The target was an antibiotic biosynthesis monooxygenase from Alteromonadales.

Target sequence: MITRKWTAPIPTSKRDEYIDYIMQTGFADYKSTKGNIGAFLTLEEKDNKLYFTTLTFWDSYESIKNFAGENYHLAKYYPKDDDFLIDKPKYVEHQEVVYGNSEAIRMDT

Starting antibody Fv, with heavy (HC) and light (LC) chains each numbered sequentially: VH: QVQLVQSGAELKKPGASVKLSCKASGYTFTDYLMSWVKQATGQGLEWIGEIDPEEDYTYYNEKFKGRATLTADKSTSTAYMELRSLRSEDSAVYFCARGGGSTDFDIWGTGTTVTVSS VL: DIQMTQSPSSLSASVGDRVTITCKASDHINGFLAWYQQKPGQAPRLLISGADKLQTGVPSRFSGSGTGKDYTLTISSLQPEDFATYYCQQSRNFPATFGGGTKVEIK

Here is the predicted structure of the unmutated complex.
């Protein structure tokens, strides 16, 4: 199991609009990509910005490539991300999960 | 001003190789992917592949895999495409374009005409 | 590969006409669509990104729309400088693919 982690800042005034956008784009794609195990959207307010993190879980690097392309280290951006993001990281982080002790957490909305 | 300036026209025989250059200026070369795009005379556009100049990672359209090689030189802000085993159907204008296969292409090079004839 | 079917392949129009060009993807591309203009002997020029986002310096008579598989470029009042070939391009899935082009000619 592999995590893919992306973090970027947005203006605090765009919180709800961005959440709606990322649910229709990135999180819709996570759900529809074979080998995605789960995804979390988290936020932290810092320095008058909201730092959003996508933390996603995948069964293989092959599944990540089906989402992100062959150069899977590159961040994947959606057509209107520039309307929200203050800064756009070029790369994302991947880590191997070596231990987990949790049942699935679901925040259905 | 952001520019991509490409090397001059090439006349080649079948079976030869060609190496095209694309010099970037006006932006940080390693911040963006660079793609190459083929346009045969009177034909549409075809994506060849991309390079990440920061990490030298490449990805190719399967149609060109094994014949095209993309490279980049950070020190001169120049991208290169080598095309081997040239055929008459490789006669085309070749563009470099800023972006990748998962993006649009917001800056295009001037184009290099390659003519392959016996 | 996602195939992009662009129509019409050519059209004739007069200055002042409203022109509509369509692009249909073989699978859902959900706004990962760009439009380009190309004049003879020139490189393509990006007009619209994200299906409907007009690029800086592009006249407001150009607009894009569409969702899912079906996308449209509209020129509200055709000008002499708009006679060119137009291409759509998807960036949803590798490899990036282009429509076959629409040549807009003077009537």

All structures and binding effects described here came from computational prediction, and none was measured.

## Candidate 1: HC L33W

HC L33W was predicted to be very harmful relative to the starting design, which remained the baseline. The leucine, in CDR-H1, had rested against target L74, a natural pairing of aliphatic side chains. With tryptophan, the antibody could not be placed reliably on the target. The indole may simply have been too large for the space.

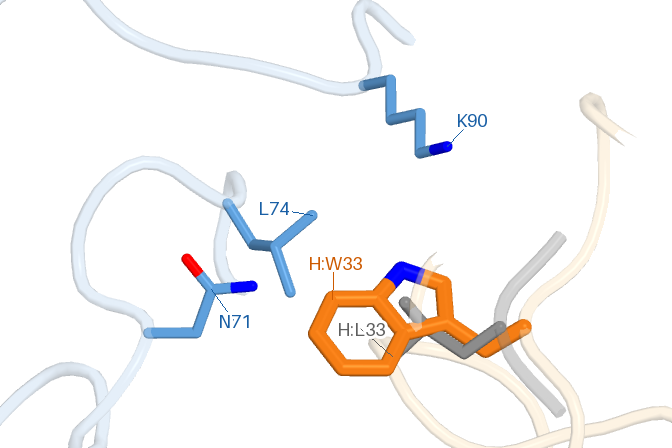
HC L33W laid onto the earlier pose near target N71, L74 and K90, with the old side chain gray, the new one orange and target residues blue. In every panel, a dashed line is a polar contact in that particular model; the discussion ignores those that don't recur across predictions.

## Candidate 2: HC D52W + Y57E

The CDR-H2 pair HC D52W + Y57E scored far below the baseline and was dropped. HC D52 had formed a salt bridge with target K90 and both hydrogen-bonded to and leaned on target Y91. HC Y57 had lain against target E70 and N71, with a hydrogen bond to the E70 backbone.

No dependable binding mode emerged. Removing the lysine's acidic partner and bringing a carboxylate near target E70 were both plausible causes, but their effects could not be separated.

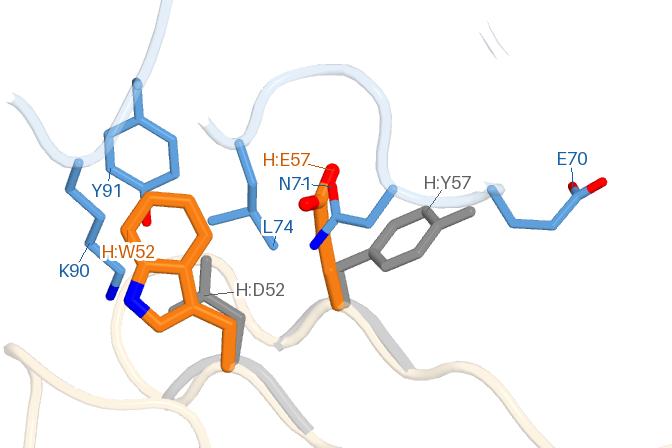
HC D52W + Y57E laid onto the earlier pose, with target E70, N71, L74, K90 and Y91.

## Candidate 3: LC G50Y

LC G50Y was predicted to be harmless but no improvement, so the baseline stayed. The CDR-L2 glycine had only grazed target P79 and K80, whereas the tyrosine settled against target K76 and Y78. The antibody also sat differently, so the ring's contacts belonged to an alternative arrangement and were not simply added to the old interface.

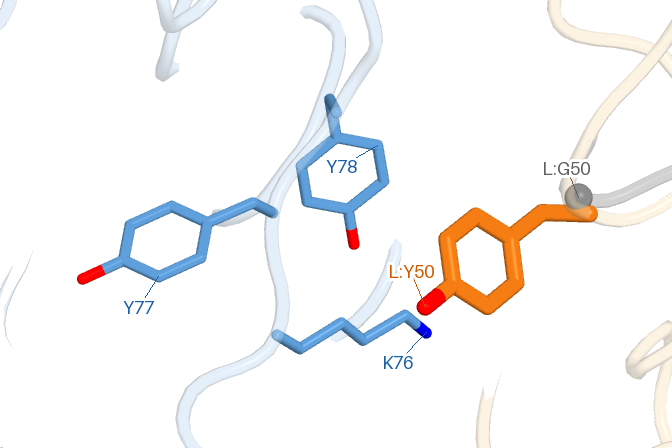
LC G50Y near target K76, Y77 and Y78, with the old binder laid onto the new pose.

## Candidate 4: LC G31E

LC G31E was predicted to boost binding and became the baseline. Glycine at this CDR-L1 position had hardly reached target P79. Glutamate lay against that proline and formed a salt bridge with target K80, while the backbone of LC G50 gained a hydrogen bond to the same lysine. The side chain probably suited the site because its methylenes could cover the proline while its carboxylate met the positive charge.

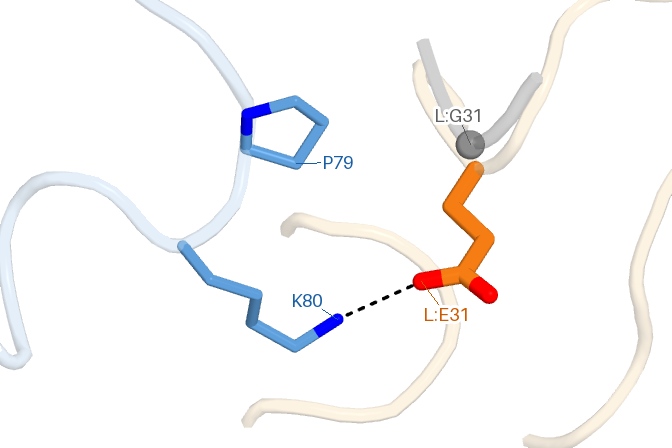
LC G31E beside target P79 and K80.

## Candidate 5: HC Y32N + L33I

The predicted effect of HC Y32N + L33I, both in CDR-H1, was negative, and neither was kept. The tyrosine had brushed target K90, and the asparagine found no lasting partner. Isoleucine still met target L74, but across the interface the LC G50 backbone lost its hydrogen bond to target K80. A small shift in fit could explain this, though neither substitution could be blamed individually.

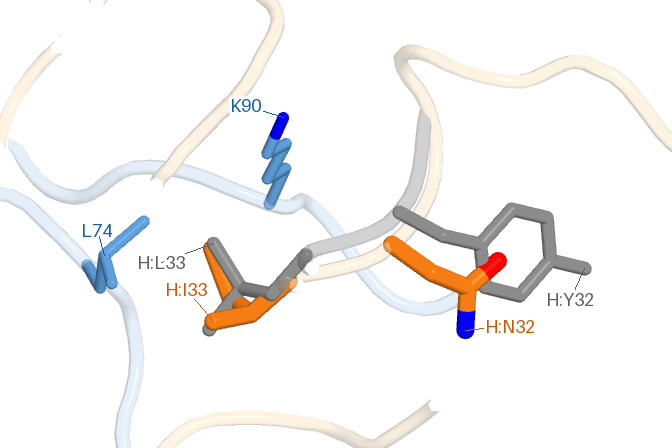
HC Y32N + L33I with target L74 and K90.

## Candidate 6: LC G50R

With LC G50R, the antibody was expected to be a much weaker binder, so glycine stayed. Its backbone had been hydrogen-bonded to target K80, and the arginine variant gave no trustworthy pose. Tyrosine had been tolerated here, albeit in another pose and on an earlier baseline, so size alone was an incomplete explanation. A positive charge next to target K80 may have contributed.

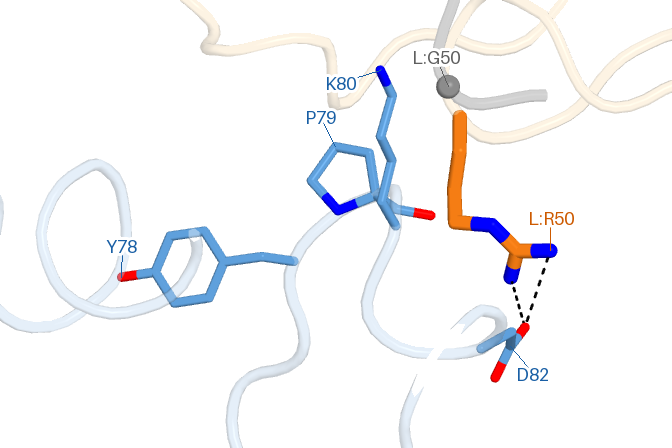
LC G50R with target Y78, P79, K80 and D82.

## Candidate 7: LC N30R

LC N30R scored about level with the baseline and was not adopted. The CDR-L1 asparagine had made marginal contact with target P79, and the arginine formed a salt bridge with target D29. That aspartate had been paired with LC R92 from the start, so a second arginine may have added too little to offset the cost of ordering and desolvating it.

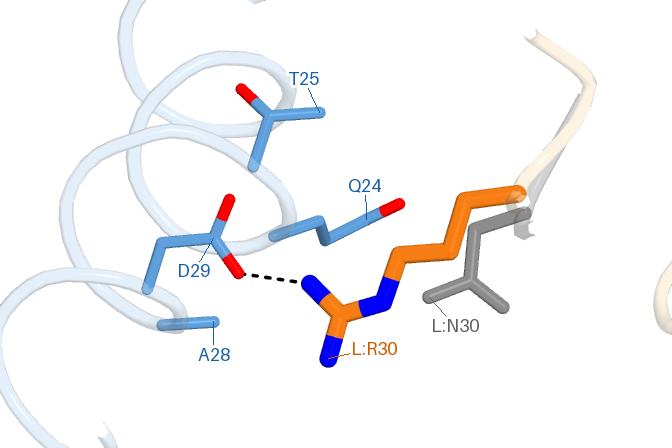
LC N30R with target Q24, T25, A28 and D29.

## Candidate 8: HC Y57N + LC E31K

HC Y57N + LC E31K was predicted to diminish binding sharply and was discarded. In this baseline, HC Y57 only skimmed target N71, while LC E31 held target P79 and K80. The variant could not be positioned with confidence. Reversing the charge beside target K80 was the obvious suspect, although losing the tyrosine could also have mattered.

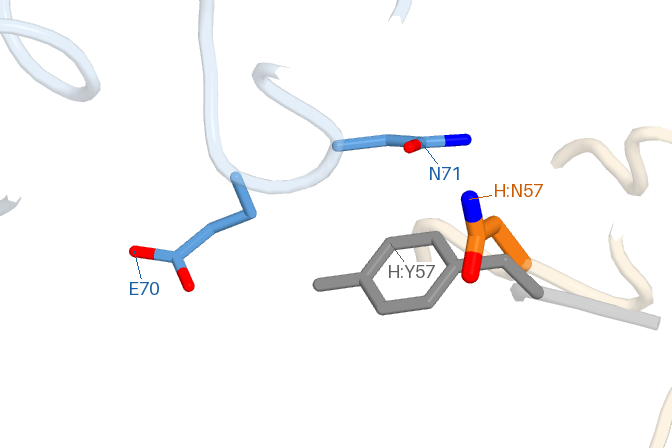
HC Y57N laid onto the earlier pose near target E70 and N71.

## Candidate 9: LC E31M

On its own, LC E31M scored far below the baseline, and glutamate was retained. Methionine kept only a faint contact with target P79. Both the salt bridge to target K80 and the LC G50 backbone hydrogen bond to that lysine disappeared. Because methionine has a similar reach but no charge, the result pointed to the carboxylate as the important feature.

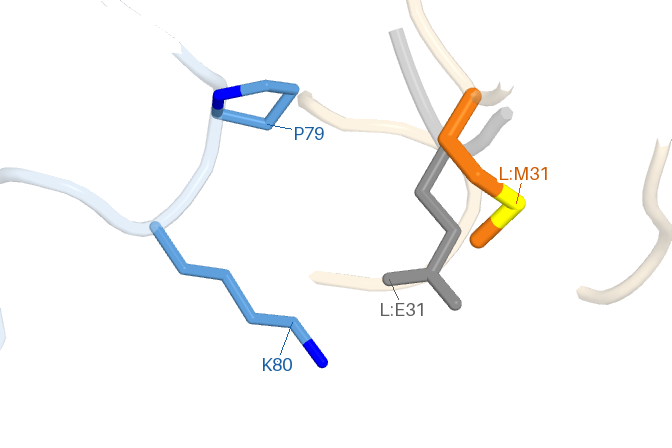
LC E31M beside target P79 and K80.

## Candidate 10: HC G101M + LC F94E

HC G101M + LC F94E gave what was expected to be a stronger binder, and both substitutions entered the baseline. In CDR-H3, the glycine had lacked a stable partner, whereas methionine nestled against target Y77 and K90. Its flexible, nonpolar side chain is well suited to an aromatic ring and the aliphatic stem of a lysine.

In CDR-L3, a phenylalanine that scarcely met target G69 became a glutamate hydrogen-bonded to the backbone of target E70. Either change, or both, could have produced the gain.

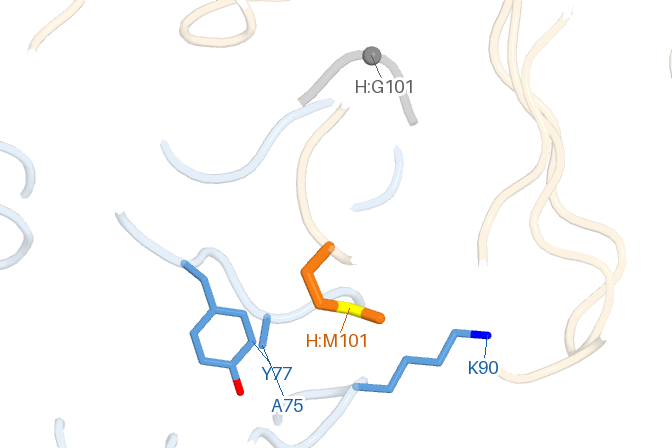
HC G101M near target A75, Y77 and K90, with the old binder laid onto the new pose.

## Candidate 11: LC E31K + N93T

LC E31K + N93T was predicted to be harmful, leaving the baseline unchanged. The lysine gave up the salt bridge to target K80 and merely brushed target P79. At LC position 93, in CDR-L3, neither asparagine nor threonine engaged the target consistently. The lost charge pair was the likelier cause, in line with LC E31M, although the lysine was not tested alone.

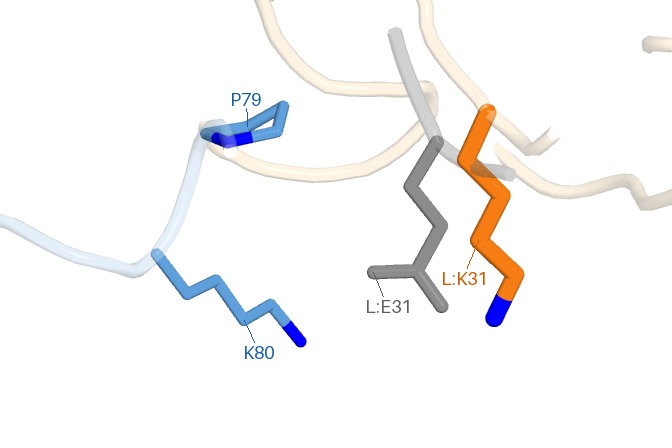
LC E31K beside target P79 and K80.

## Candidate 12: HC Y59L

The predicted effect of HC Y59L was positive, and it was carried into the baseline. Tyrosine and leucine at this CDR-H2 position both rested against target E70, so the contacts did not explain the gain. The smaller side chain may have fitted more comfortably.

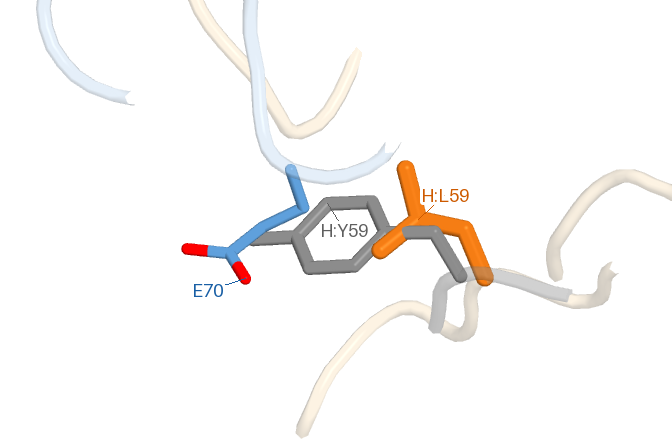
HC Y59L beside target E70.

## Candidate 13: HC D104Y + LC R92Y

HC D104Y + LC R92Y scored below the baseline and was set aside. HC D104, in CDR-H3, had made no persistent contact, and its replacement only just reached target P79. LC R92, in CDR-L3, had formed a salt bridge with target D29 while sitting near the like charge of target K76. Tyrosine there touched both only lightly.

HC M101 also lost its packing against target Y77 and K90. Any relief of charge repulsion was apparently outweighed by these losses, with each substitution's share unknown.

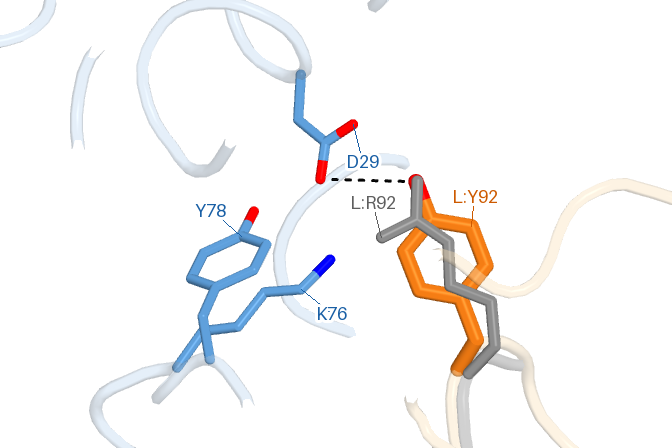
LC R92Y with target D29, K76 and Y78.

## Candidate 14: LC K53I

LC K53I had an essentially neutral predicted effect, and the baseline kept its lysine. That CDR-L2 residue had lain along target K80 and formed a salt bridge with target D83, while isoleucine made only glancing contact with target P79 and K80. The bridge therefore seemed to contribute little overall, as often happens when water competes for the charges.

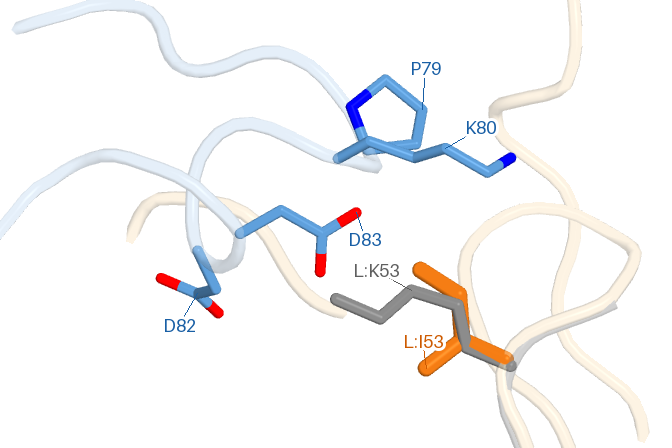
LC K53I with target P79, K80, D82 and D83.

## Candidate 15: HC T103G

HC T103G was predicted to be neither helpful nor harmful and was not kept. Neither residue at this CDR-H3 position held on to the target. Neighbouring HC S102 gained a hydrogen bond to the backbone of target Y77, but the cost of a more flexible loop may have cancelled any benefit.

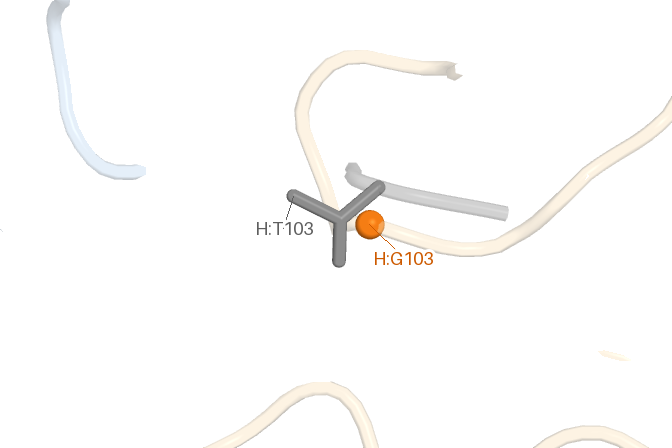
HC T103G, with no target residue close enough to be drawn.

## The resulting design and what the target favored

The best design was candidate 12, which carried HC Y59L + G101M and LC G31E + F94E. It scored far above the starting antibody, and its interface was predicted with confidence.

Final sequence: VH: QVQLVQSGAELKKPGASVKLSCKASGYTFTDYLMSWVKQATGQGLEWIGEIDPEEDYTLYNEKFKGRATLTADKSTSTAYMELRSLRSEDSAVYFCARGGMSTDFDIWGTGTTVTVSS VL: DIQMTQSPSSLSASVGDRVTITCKASDHINEFLAWYQQKPGQAPRLLISGADKLQTGVPSRFSGSGTGKDYTLTISSLQPEDFATYYCQQSRNEPATFGGGTKVEIK

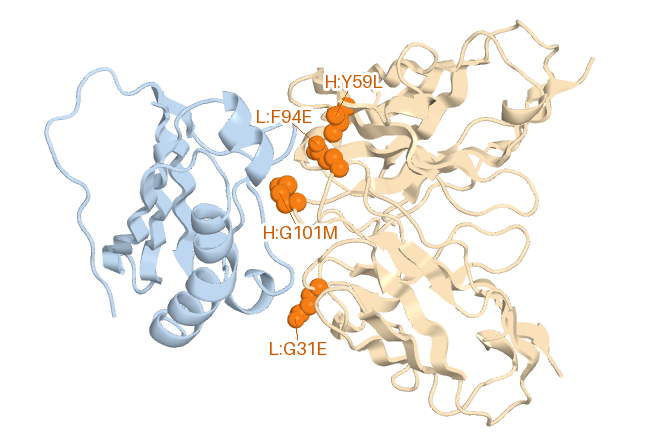
The whole final complex, with the target pale blue, the binder pale orange and the side chains that differ from the start as orange spheres.

The predictions most clearly favored glutamate at LC 31, paired with target K80. Around it, LC D52 offered that lysine another acidic partner and LC F32 covered target Y78 and P79, though neither was varied. Around target L74, K90 and Y91, the preferred design kept leucine at HC 33 and aspartate at HC 52, with HC E54 and E55 against the target tyrosine.

Near target E70 and N71, the predictions favored leucine over tyrosine at HC 59, with HC Y57 retained. They also favored, as a pair, a flexible hydrophobe at HC 101 reaching target Y77, K88 and K90, and a glutamate at LC 94 bonding to the target E70 backbone. Arginine at LC 92, facing target D29, appeared worth keeping.

The changes to avoid, by these predictions, were removing the negative charge at LC 31, placing arginine at LC 50 and putting a side chain as bulky as tryptophan at HC 33. Replacing HC D52 and Y57 with tryptophan and glutamate was also strongly disfavored. Salt bridges were not equally valuable: adding one from LC 30 or removing one from LC 53 hardly changed predicted binding, whereas every candidate that gave up LC E31 scored below its baseline.